The starting design was a 94-residue minibinder that laid its second and fifth helices, along with a loop, against a hydrogenase maturation protease from Chloroflexota. All structures and outcomes here were computed by a structure prediction model, not measured, and real binding may differ.

Target sequence: MTPPLLVCGLGQRLRGDDAVGLEAVARWVQAHPHLANHPQVRVLILESPGLTLLGPLGEARAALLVDAVRSGAPPGTLHHLTPEQAQAFAAGHASAHGWGLAETLLLAQKVGHPLPEEIHILGIEIQRLDPGETLLSPSVAKALPQVDAAITQWLSARLPPPTSPARQHGVYRKSQRNRK

Starting design: SDIKDLIERVVDGLDTDQIKRLVRALLRLQINGTEALDDLYAFAKTLSPPQQRDLEDFIERLENSPNFAEDLDEVLYIAAKRFLSAVGGIDFDN

Here is the predicted structure of the unmutated complex.
Amino acid sequence: MTPPLLVCGLGQRLRGDDAVGLEAVARWVQAHPHLANHPQVRVLILESPGLTLLGPLGEARAALLVDAVRSGAPPGTLHHLTPEQAQAFAAGHASAHGWGLAETLLLAQKVGHPLPEEIHILGIEIQRLDPGETLLSPSVAKALPQVDAAITQWLSARLPPPTSPARQHGVYRKSQRNRK
Amino acid sequence: SDIKDLIERVVDGLDTDQIKRLVRALLRLQINGTEALDDLYAFAKTLSPPQQRDLEDFIERLENSPNFAEDLDEVLYIAAKRFLSAVGGIDFDN
């Protein structure tokens, strides 16, 4: 059994832009059902998972984590971060115990909990964290198509190309450049 | 009396490497469920007799908790914060 590629949306609903990771992945699933249901792909949408995130991470061969960040960049800016780089950014969400994504990943590293070989953090710069707010700010919402493209590209680069059923024989061989 | 007081007493008696091992065992319990309780009891056997007693008292209280998942999450965060504070310089009280 091959460990899956994990795509995980993180955040909190009812906290304004802190929902952007959850919303981005939910929308991506609706737009790309063939990728979302791919046998090598696992998709999770986790509202403030805290340390429970480490279960799915330990089972994955690579992970893309989609989350809100604050760094002072313009709202809607898309950051491509390693876990080490994410330590410099404030997490957009917090668990009930004050834990963010960076603290969770650091803990796993320090205690030797299994992690995938590659963790890519797609950080979406947010504007507002208003309590009770259900809508994304306009500038953050405008980033969602770019987030969708980034998720799709990340998966497509790590999935094998569709397998052709055609066989190649030495007597019967056509140029690969002429195939569709 | 309180499971939070029990875990605090346990971690107060442990060195940094022992706290690391405790945190890892609690993580496995959260991820894998009660099948991982054997790891906690095995860890307890490596401790001094007073430490072993404190840890086994904690394990029994947790195991019998009517709010097992919630209590496990809380005690795991307590132990993890203590570990990270000791080794990484991370301050969770800011």
């Amino acid at each position: 059994m091959t460990p899956p590629l994990l795509v995980c949306g993180l955040g909190q609903r009812l906290r304004g832009d802190d929902a952007v990771g959850l919303e981005a992945v939910a929308r991506w699933v609706q737009a790309h059902p063939h990728l979302a249901n791919h046998p090598q792909v696992r998709v999770l949408i986790l509202e403030s998972p805290g340390l429970t995130l480490l279960g799915p991470l330990g089972e994955a061969r690579a992970a893309l984590l989609v989350d809100a960040v604050r760094s002072g960049a313009p709202p809607g800016t898309l950051h491509h971060l390693t876990p080490e780089q994410a330590q410099a950014f404030a997490a957009g969400h917090a668990s009930a115990h004050g834990w963010g994504l960076a603290e969770t990943l650091l803990l796993a590293q320090k205690v030797g909990h299994p992690l995938p070989e590659e963790i890519h953090i797609l950080g979406i710069e947010i504007q507002r964290l208003d309590p009770g707010e259900t809508l994304l700010s306009p500038s953050v919402a405008k980033a969602l198509p770019q987030v969708d493209a980034a998720i799709t590209q990340w998966l497509s680069a790590r999935l094998p190309p569709p397998t052709s059923p055609a066989r190649q024989h030495g007597v019967y061989r056509k140029s690969q450049r002429n195939r569709k | 009396s309180d499971i939070k007081d029990l875990i605090e007493r346990v971690v107060d008696g442990l060195d940094t490497d022992q706290i690391k091992r405790l945190v890892r065992a609690l993580l496995r319990l959260q991820i894998n469920g009660t099948e991982a309780l054997d790891d906690l009891y095995a860890f307890a056997k490596t401790l001094s007799p007073p430490q072993q007693r404190d840890l086994e008292d904690f394990i029994e209280r947790l195991e019998n908790s009517p709010n097992f998942a919630e209590d496990l999450d809380e005690v795991l965060y307590i132990a993890a914060k203590r570990f990270l504070s000791a080794v990484g310089g991370i301050d969770f009280d800011n």

On binder helix 2, K20, V23 and R24 met target V111 and G112, while L27, Q30 and I31 lay along target T52, L54 and G55. Helix 5, from D73 to L84, covered target L51, H97, W99, L107, K110 and V111. In the binder loop beyond it, I90 reached target L106, and F92 reached target W99 and E103.

Round 1 tried V23->L/F83->L. Both original residues rested on target V111, and F83 also touched target K110. By the model, the variant was less likely to bind than the starting design. It could not be placed reliably on the target, so no contacts explained the loss or showed which change mattered.

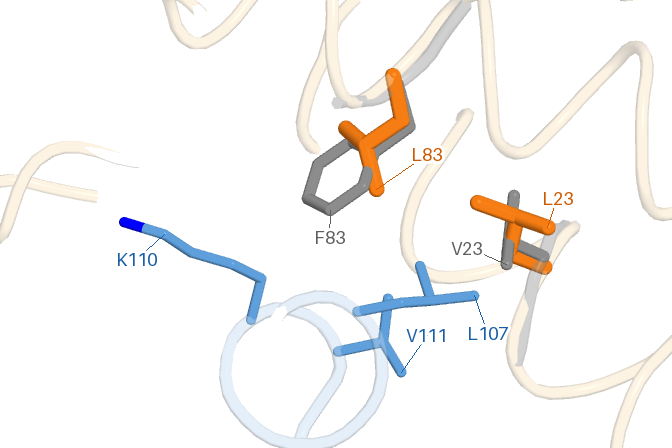
V23->L/F83->L overlaid on the earlier pose, with old side chains gray, new ones orange, and target L107, K110 and V111 blue. Throughout, dashed lines are the polar contacts of just the one model drawn; the description keeps to bonds found in a majority of the models.

In round 2, L27->E/F83->K put charges where L27 had met target L54 and F83 had met target K110 and V111. The model rated binding less likely and settled on no clear arrangement. Burying charges against nonpolar side chains may have been costly, though the two changes were not tested separately.

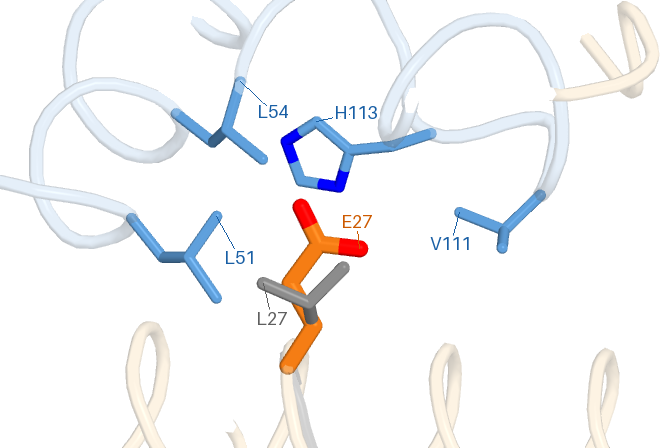
L27->E overlaid on the earlier pose, near target L51, L54, V111 and H113.

Round 3 made K20->R/R24->E on helix 2. K20 had leaned on target V111, and R24 had formed a hydrogen bond to the backbone of target G112. This pair came out less likely to bind, and its position was uncertain. Glutamate cannot donate a hydrogen bond as arginine does, which may have contributed.

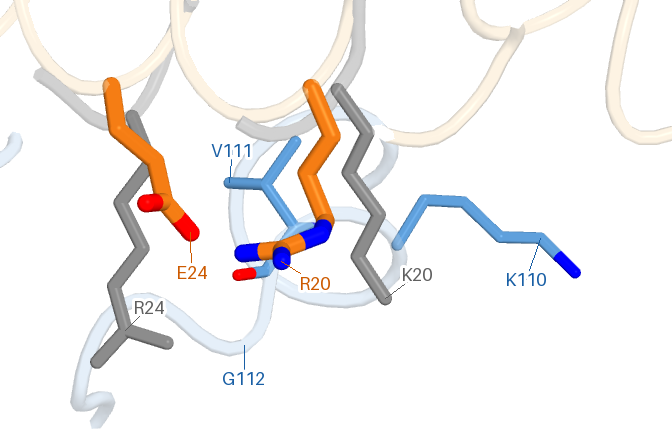
K20->R/R24->E beside target K110, V111 and G112.

Round 4 combined K81->W/F83->T on helix 5, where K81 only grazed target W99 and F83 lay against target K110 and V111. Binding was predicted to be less likely, so the starting design stayed. No dependable pose emerged. The small threonine may have left a gap, or the tryptophan may have crowded its neighbours.

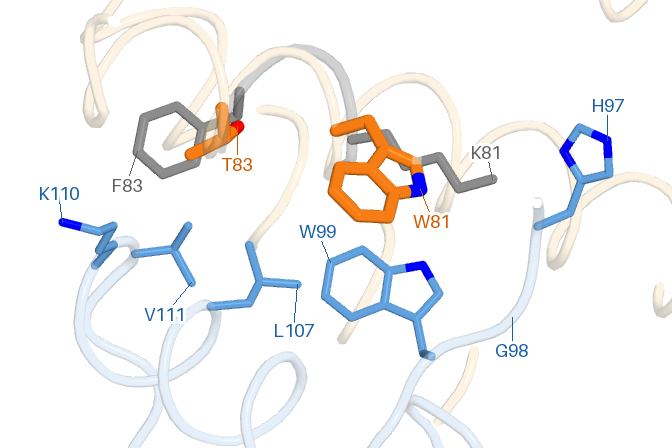
K81->W/F83->T with target H97, W99, L107, K110 and V111.

In round 5, L76->G removed a helix 5 side chain that had rested on target L51. The model found this design far more likely to bind, and it became the best design so far. G76 hardly reached L51, but binder V23 and F83 both gained contact with target L107. Glycine usually destabilizes a helix, so the benefit probably came from making room: the leucine may have kept the two helices from settling onto the target.

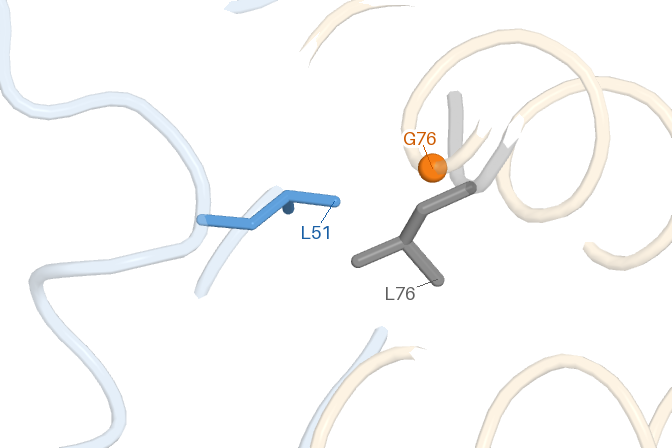
L76->G opposite target L51.

With G76 carried forward, round 6 tested R24->P. The arginine now lay on target V111 and hydrogen bonded to its backbone. The variant was less likely to bind, by the model. Proline still touched V111 but made no hydrogen bond. Binder K20 lost target V111 and binder V23 lost target L107, although binder Q30 gained target L51. Proline may have distorted helix 2 as well as removing the bond.

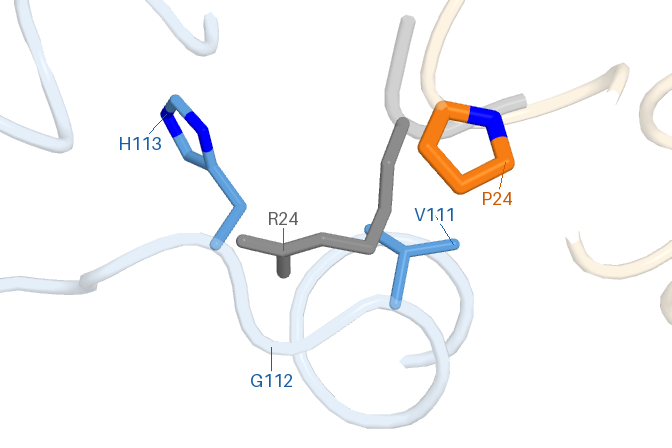
R24->P near target V111, G112 and H113.

Round 7, A80->I, enlarged a helix 5 residue that sat against target W99 and L107. Predicted binding became far less likely, and the model could not place the binder with confidence. The space there probably suited a methyl group and could not take a branched side chain.

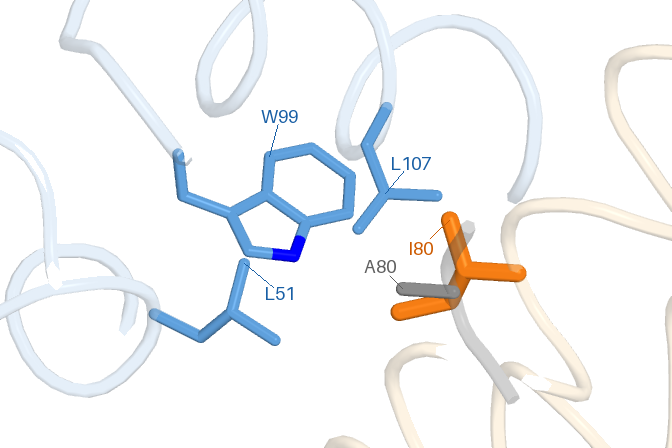
A80->I among target L51, W99 and L107.

Round 8 introduced V23->S/F83->W. Both old residues touched target L107, with F83 also covering target K110 and V111. The model judged the result far less likely to bind. There was no trustworthy structure to inspect, but serine may have given up nonpolar contact, tryptophan may have been too large, or both.

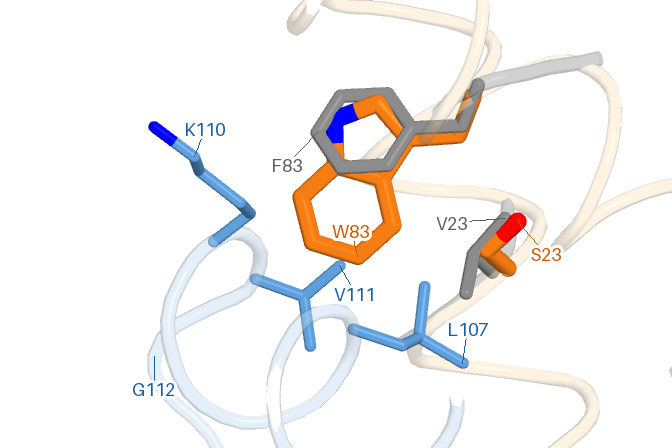
V23->S/F83->W overlaid on the earlier pose, with target L107, K110, V111 and G112.

In round 9, K20->M/I90->N altered a helix 2 contact with target V111 and a loop contact with target L106. This variant was far less likely to bind in the prediction, which left its placement unresolved. Either the lost charge at position 20 or the polar group at position 90 could have been responsible.

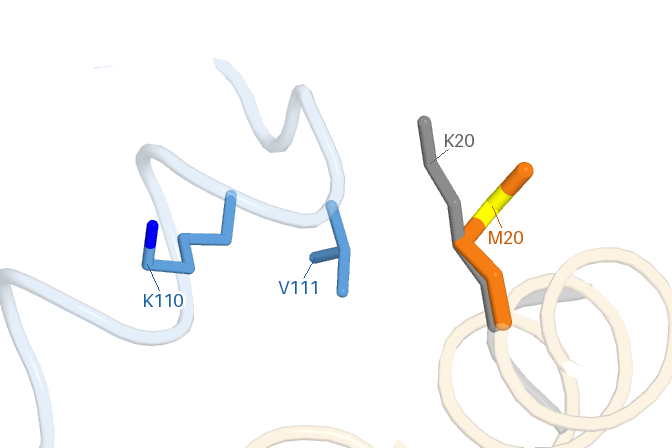
K20->M beside target K110 and V111.

Round 10 paired R24->Y/F92->L. R24 had held the backbone of target V111, and F92 had spread over target G98, W99 and E103. By the model, binding was far less likely. Y24 lay on target H113 instead, and L92 kept only W99 and E103. Binder K81 also lost a hydrogen bond to the backbone of target H97, and binder F83 lost target L107. These losses suggested a wider loosening, which could not be assigned to either change alone.

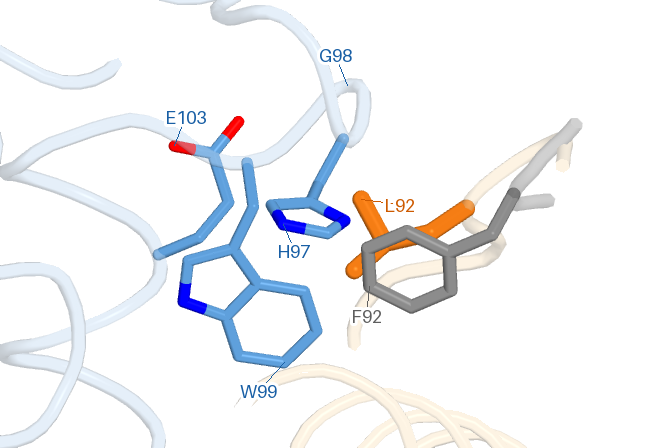
F92->L with target H97, G98, W99 and E103.

Round 11 made L27->I/D73->Q. L27 touched target L51 and L54, while D73 by then had no consistent partner. The model rated the pair more likely to bind, and both changes joined G76 in the best design so far. I27 kept L54, and Q73 lightly brushed target S48, P49 and G50. These contacts did little to explain the gain. Isoleucine may have fitted better, or a neutral amide may have suited that target loop better than a charge.

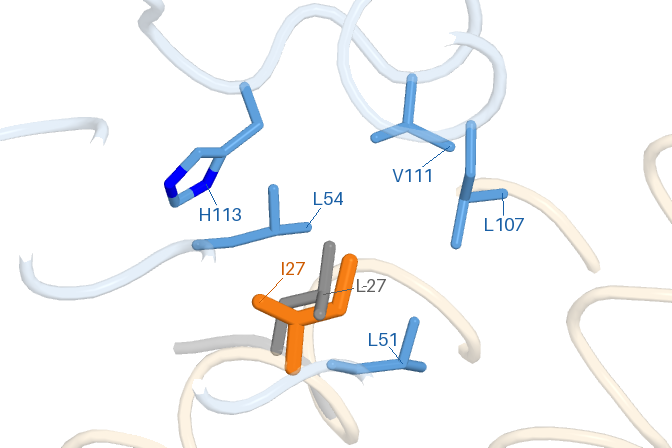
L27->I near target L51, L54, L107 and V111.

In round 12, F83->Y added a hydroxyl to the ring lying on target L107, K110 and V111. The variant was about as likely to bind, by the model, and was not kept. Y83 stayed on K110 and V111 and hydrogen bonded to the K110 backbone, but no longer rested on L107. The new bond and the lost contact may have cancelled out.

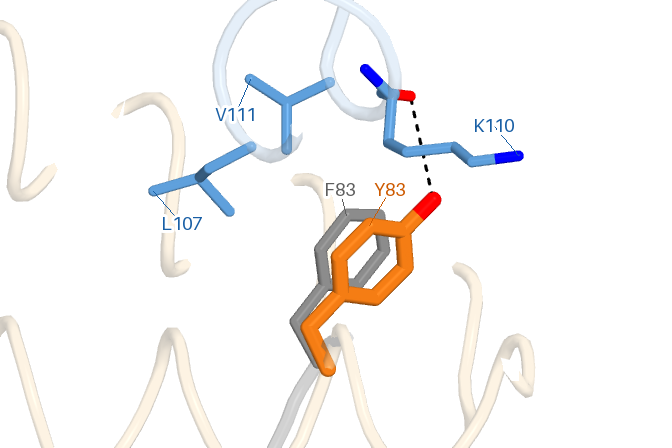
F83->Y against target L107, K110 and V111.

Round 13 tried G76->A, at the position that only skimmed target L51. The predicted likelihood of binding hardly moved, and glycine stayed. Alanine made the same faint contact. Together with the earlier leucine, this suggested that the position needed to be small, without needing glycine in particular.

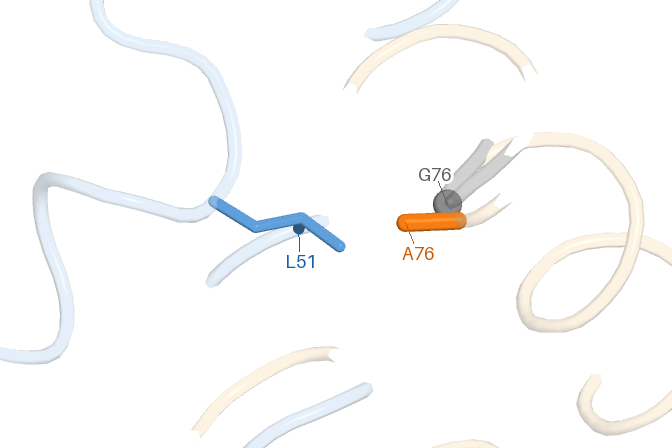
G76->A opposite target L51.

Round 14 brought in K20->F/Q30->L. K20 rested on target V111, and Q30 just reached target L51 and T52. The model found binding less likely. F20 kept V111, L30 settled on L51, and binder Q73 gained contact with target G50 and hydrogen bonds to the backbones of target P49 and L51. Binder R24, however, lost its packing against V111. That loss may have mattered, but the mostly richer contacts did not account for the result.

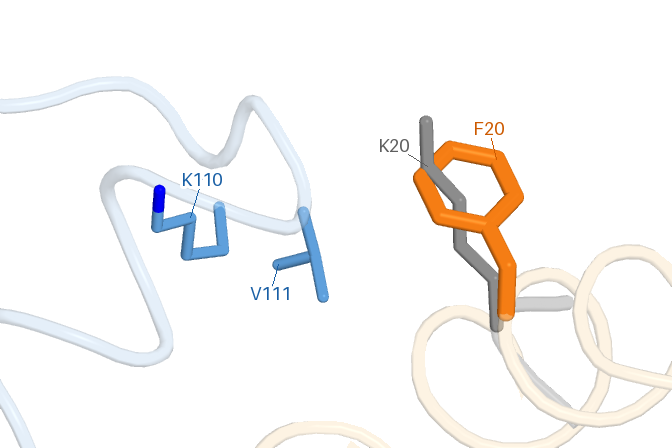
K20->F beside target K110 and V111.

In round 15, E74->Q neutralized a helix 5 residue in marginal contact with target H97. The design was neither more nor less likely to bind, by the model, and E74 was retained. Q74 had no steady partner on the target, so the position probably contributed little with either side chain.

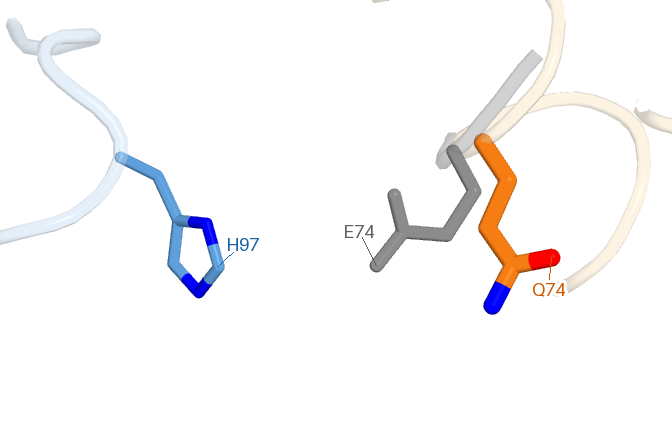
E74->Q near target H97.

Round 16 tested L84->H, replacing a leucine nestled among target W99, L106, L107 and K110. Binding became far less likely in the model. Histidine kept only L106 and L107, and binder K81 also came away from target W99. A flat, polar ring was probably a poor match for this largely hydrophobic site.

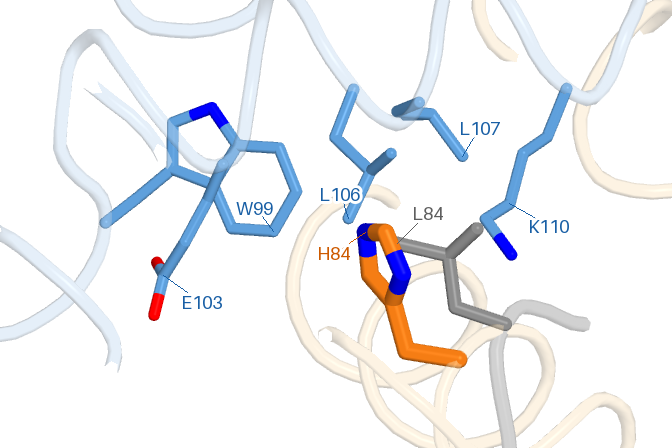
L84->H among target W99, E103, L106, L107 and K110.

Round 17 made Q30->W, where the glutamine lightly touched target L51 and T52. The model rated the variant less likely to bind, even though tryptophan lay against both residues. The contacts offered no clear reason. As with leucine in round 14, fuller nonpolar contact at this position did not come with a better design.

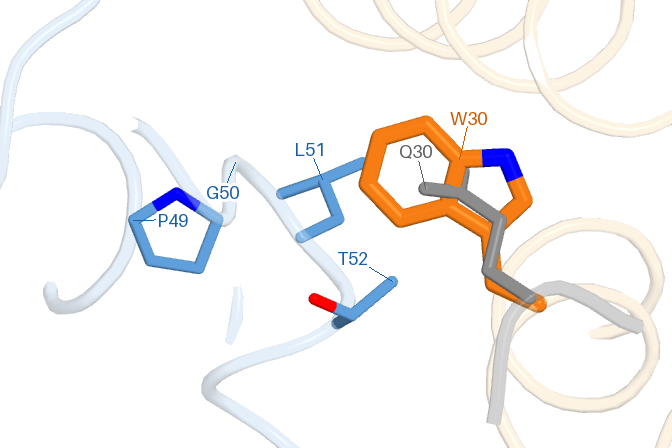
Q30->W with target P49, G50, L51 and T52.

In round 18, Y77->F removed the hydroxyl from a helix 5 ring that touched target G50, L51 and W99. Predicted binding was about as likely as before, so tyrosine remained. Phenylalanine kept the same partners, which suggested that the ring did the work.

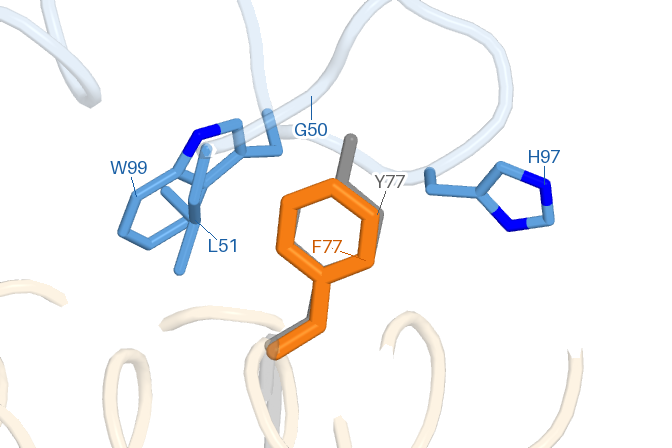
Y77->F near target G50, L51, H97 and W99.

The best design overall was the one from round 11, carrying L27->I/D73->Q/L76->G. By the model, it was far more likely to bind than the starting design, and its interface was predicted with confidence.

Final design: SDIKDLIERVVDGLDTDQIKRLVRALIRLQINGTEALDDLYAFAKTLSPPQQRDLEDFIERLENSPNFAEDLQEVGYIAAKRFLSAVGGIDFDN

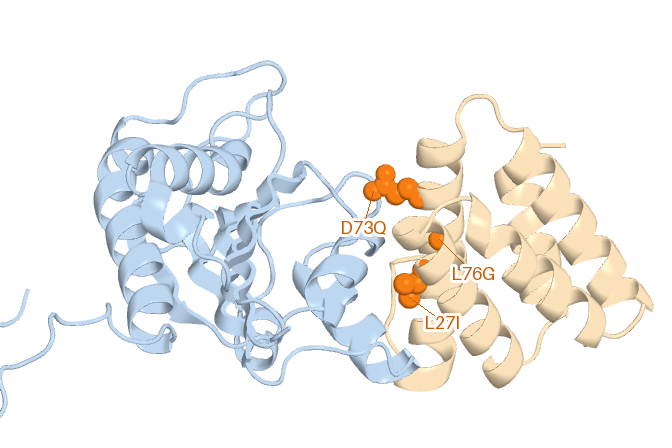
The final complex, with the target pale blue, the binder pale orange, and the changed residues I27, Q73 and G76 as orange spheres.

The predictions favored a binder that fitted closely over the hydrophobic surface formed by target L51, L54, W99, L106, L107 and V111. On binder helix 5, that meant glycine or alanine at 76, a small residue such as alanine at 80, leucine at 84, and phenylalanine or tyrosine at 77 and 83. On helix 2, the aliphatic V23, I27 and I31 extended the contact. Around this core, binder R24 and K81 hydrogen bonded to the backbones of target V111 and H97, respectively, while binder K20 lay on target V111 and binder F92 on target W99. Binder I27 and Q73 were supported only as a pair, and position 74 accepted glutamate or glutamine.

Single changes to the binder argued against bulk at 76 or 80, histidine at 84, proline at 24 and tryptophan at 30. Paired changes argued, less certainly, against replacing K20, V23, R24, I90 or F92, putting a charge at 27, or going beyond phenylalanine and tyrosine at 83. Added contacts were no guarantee of improvement, and the largest predicted gain came from removing a side chain opposite target L51.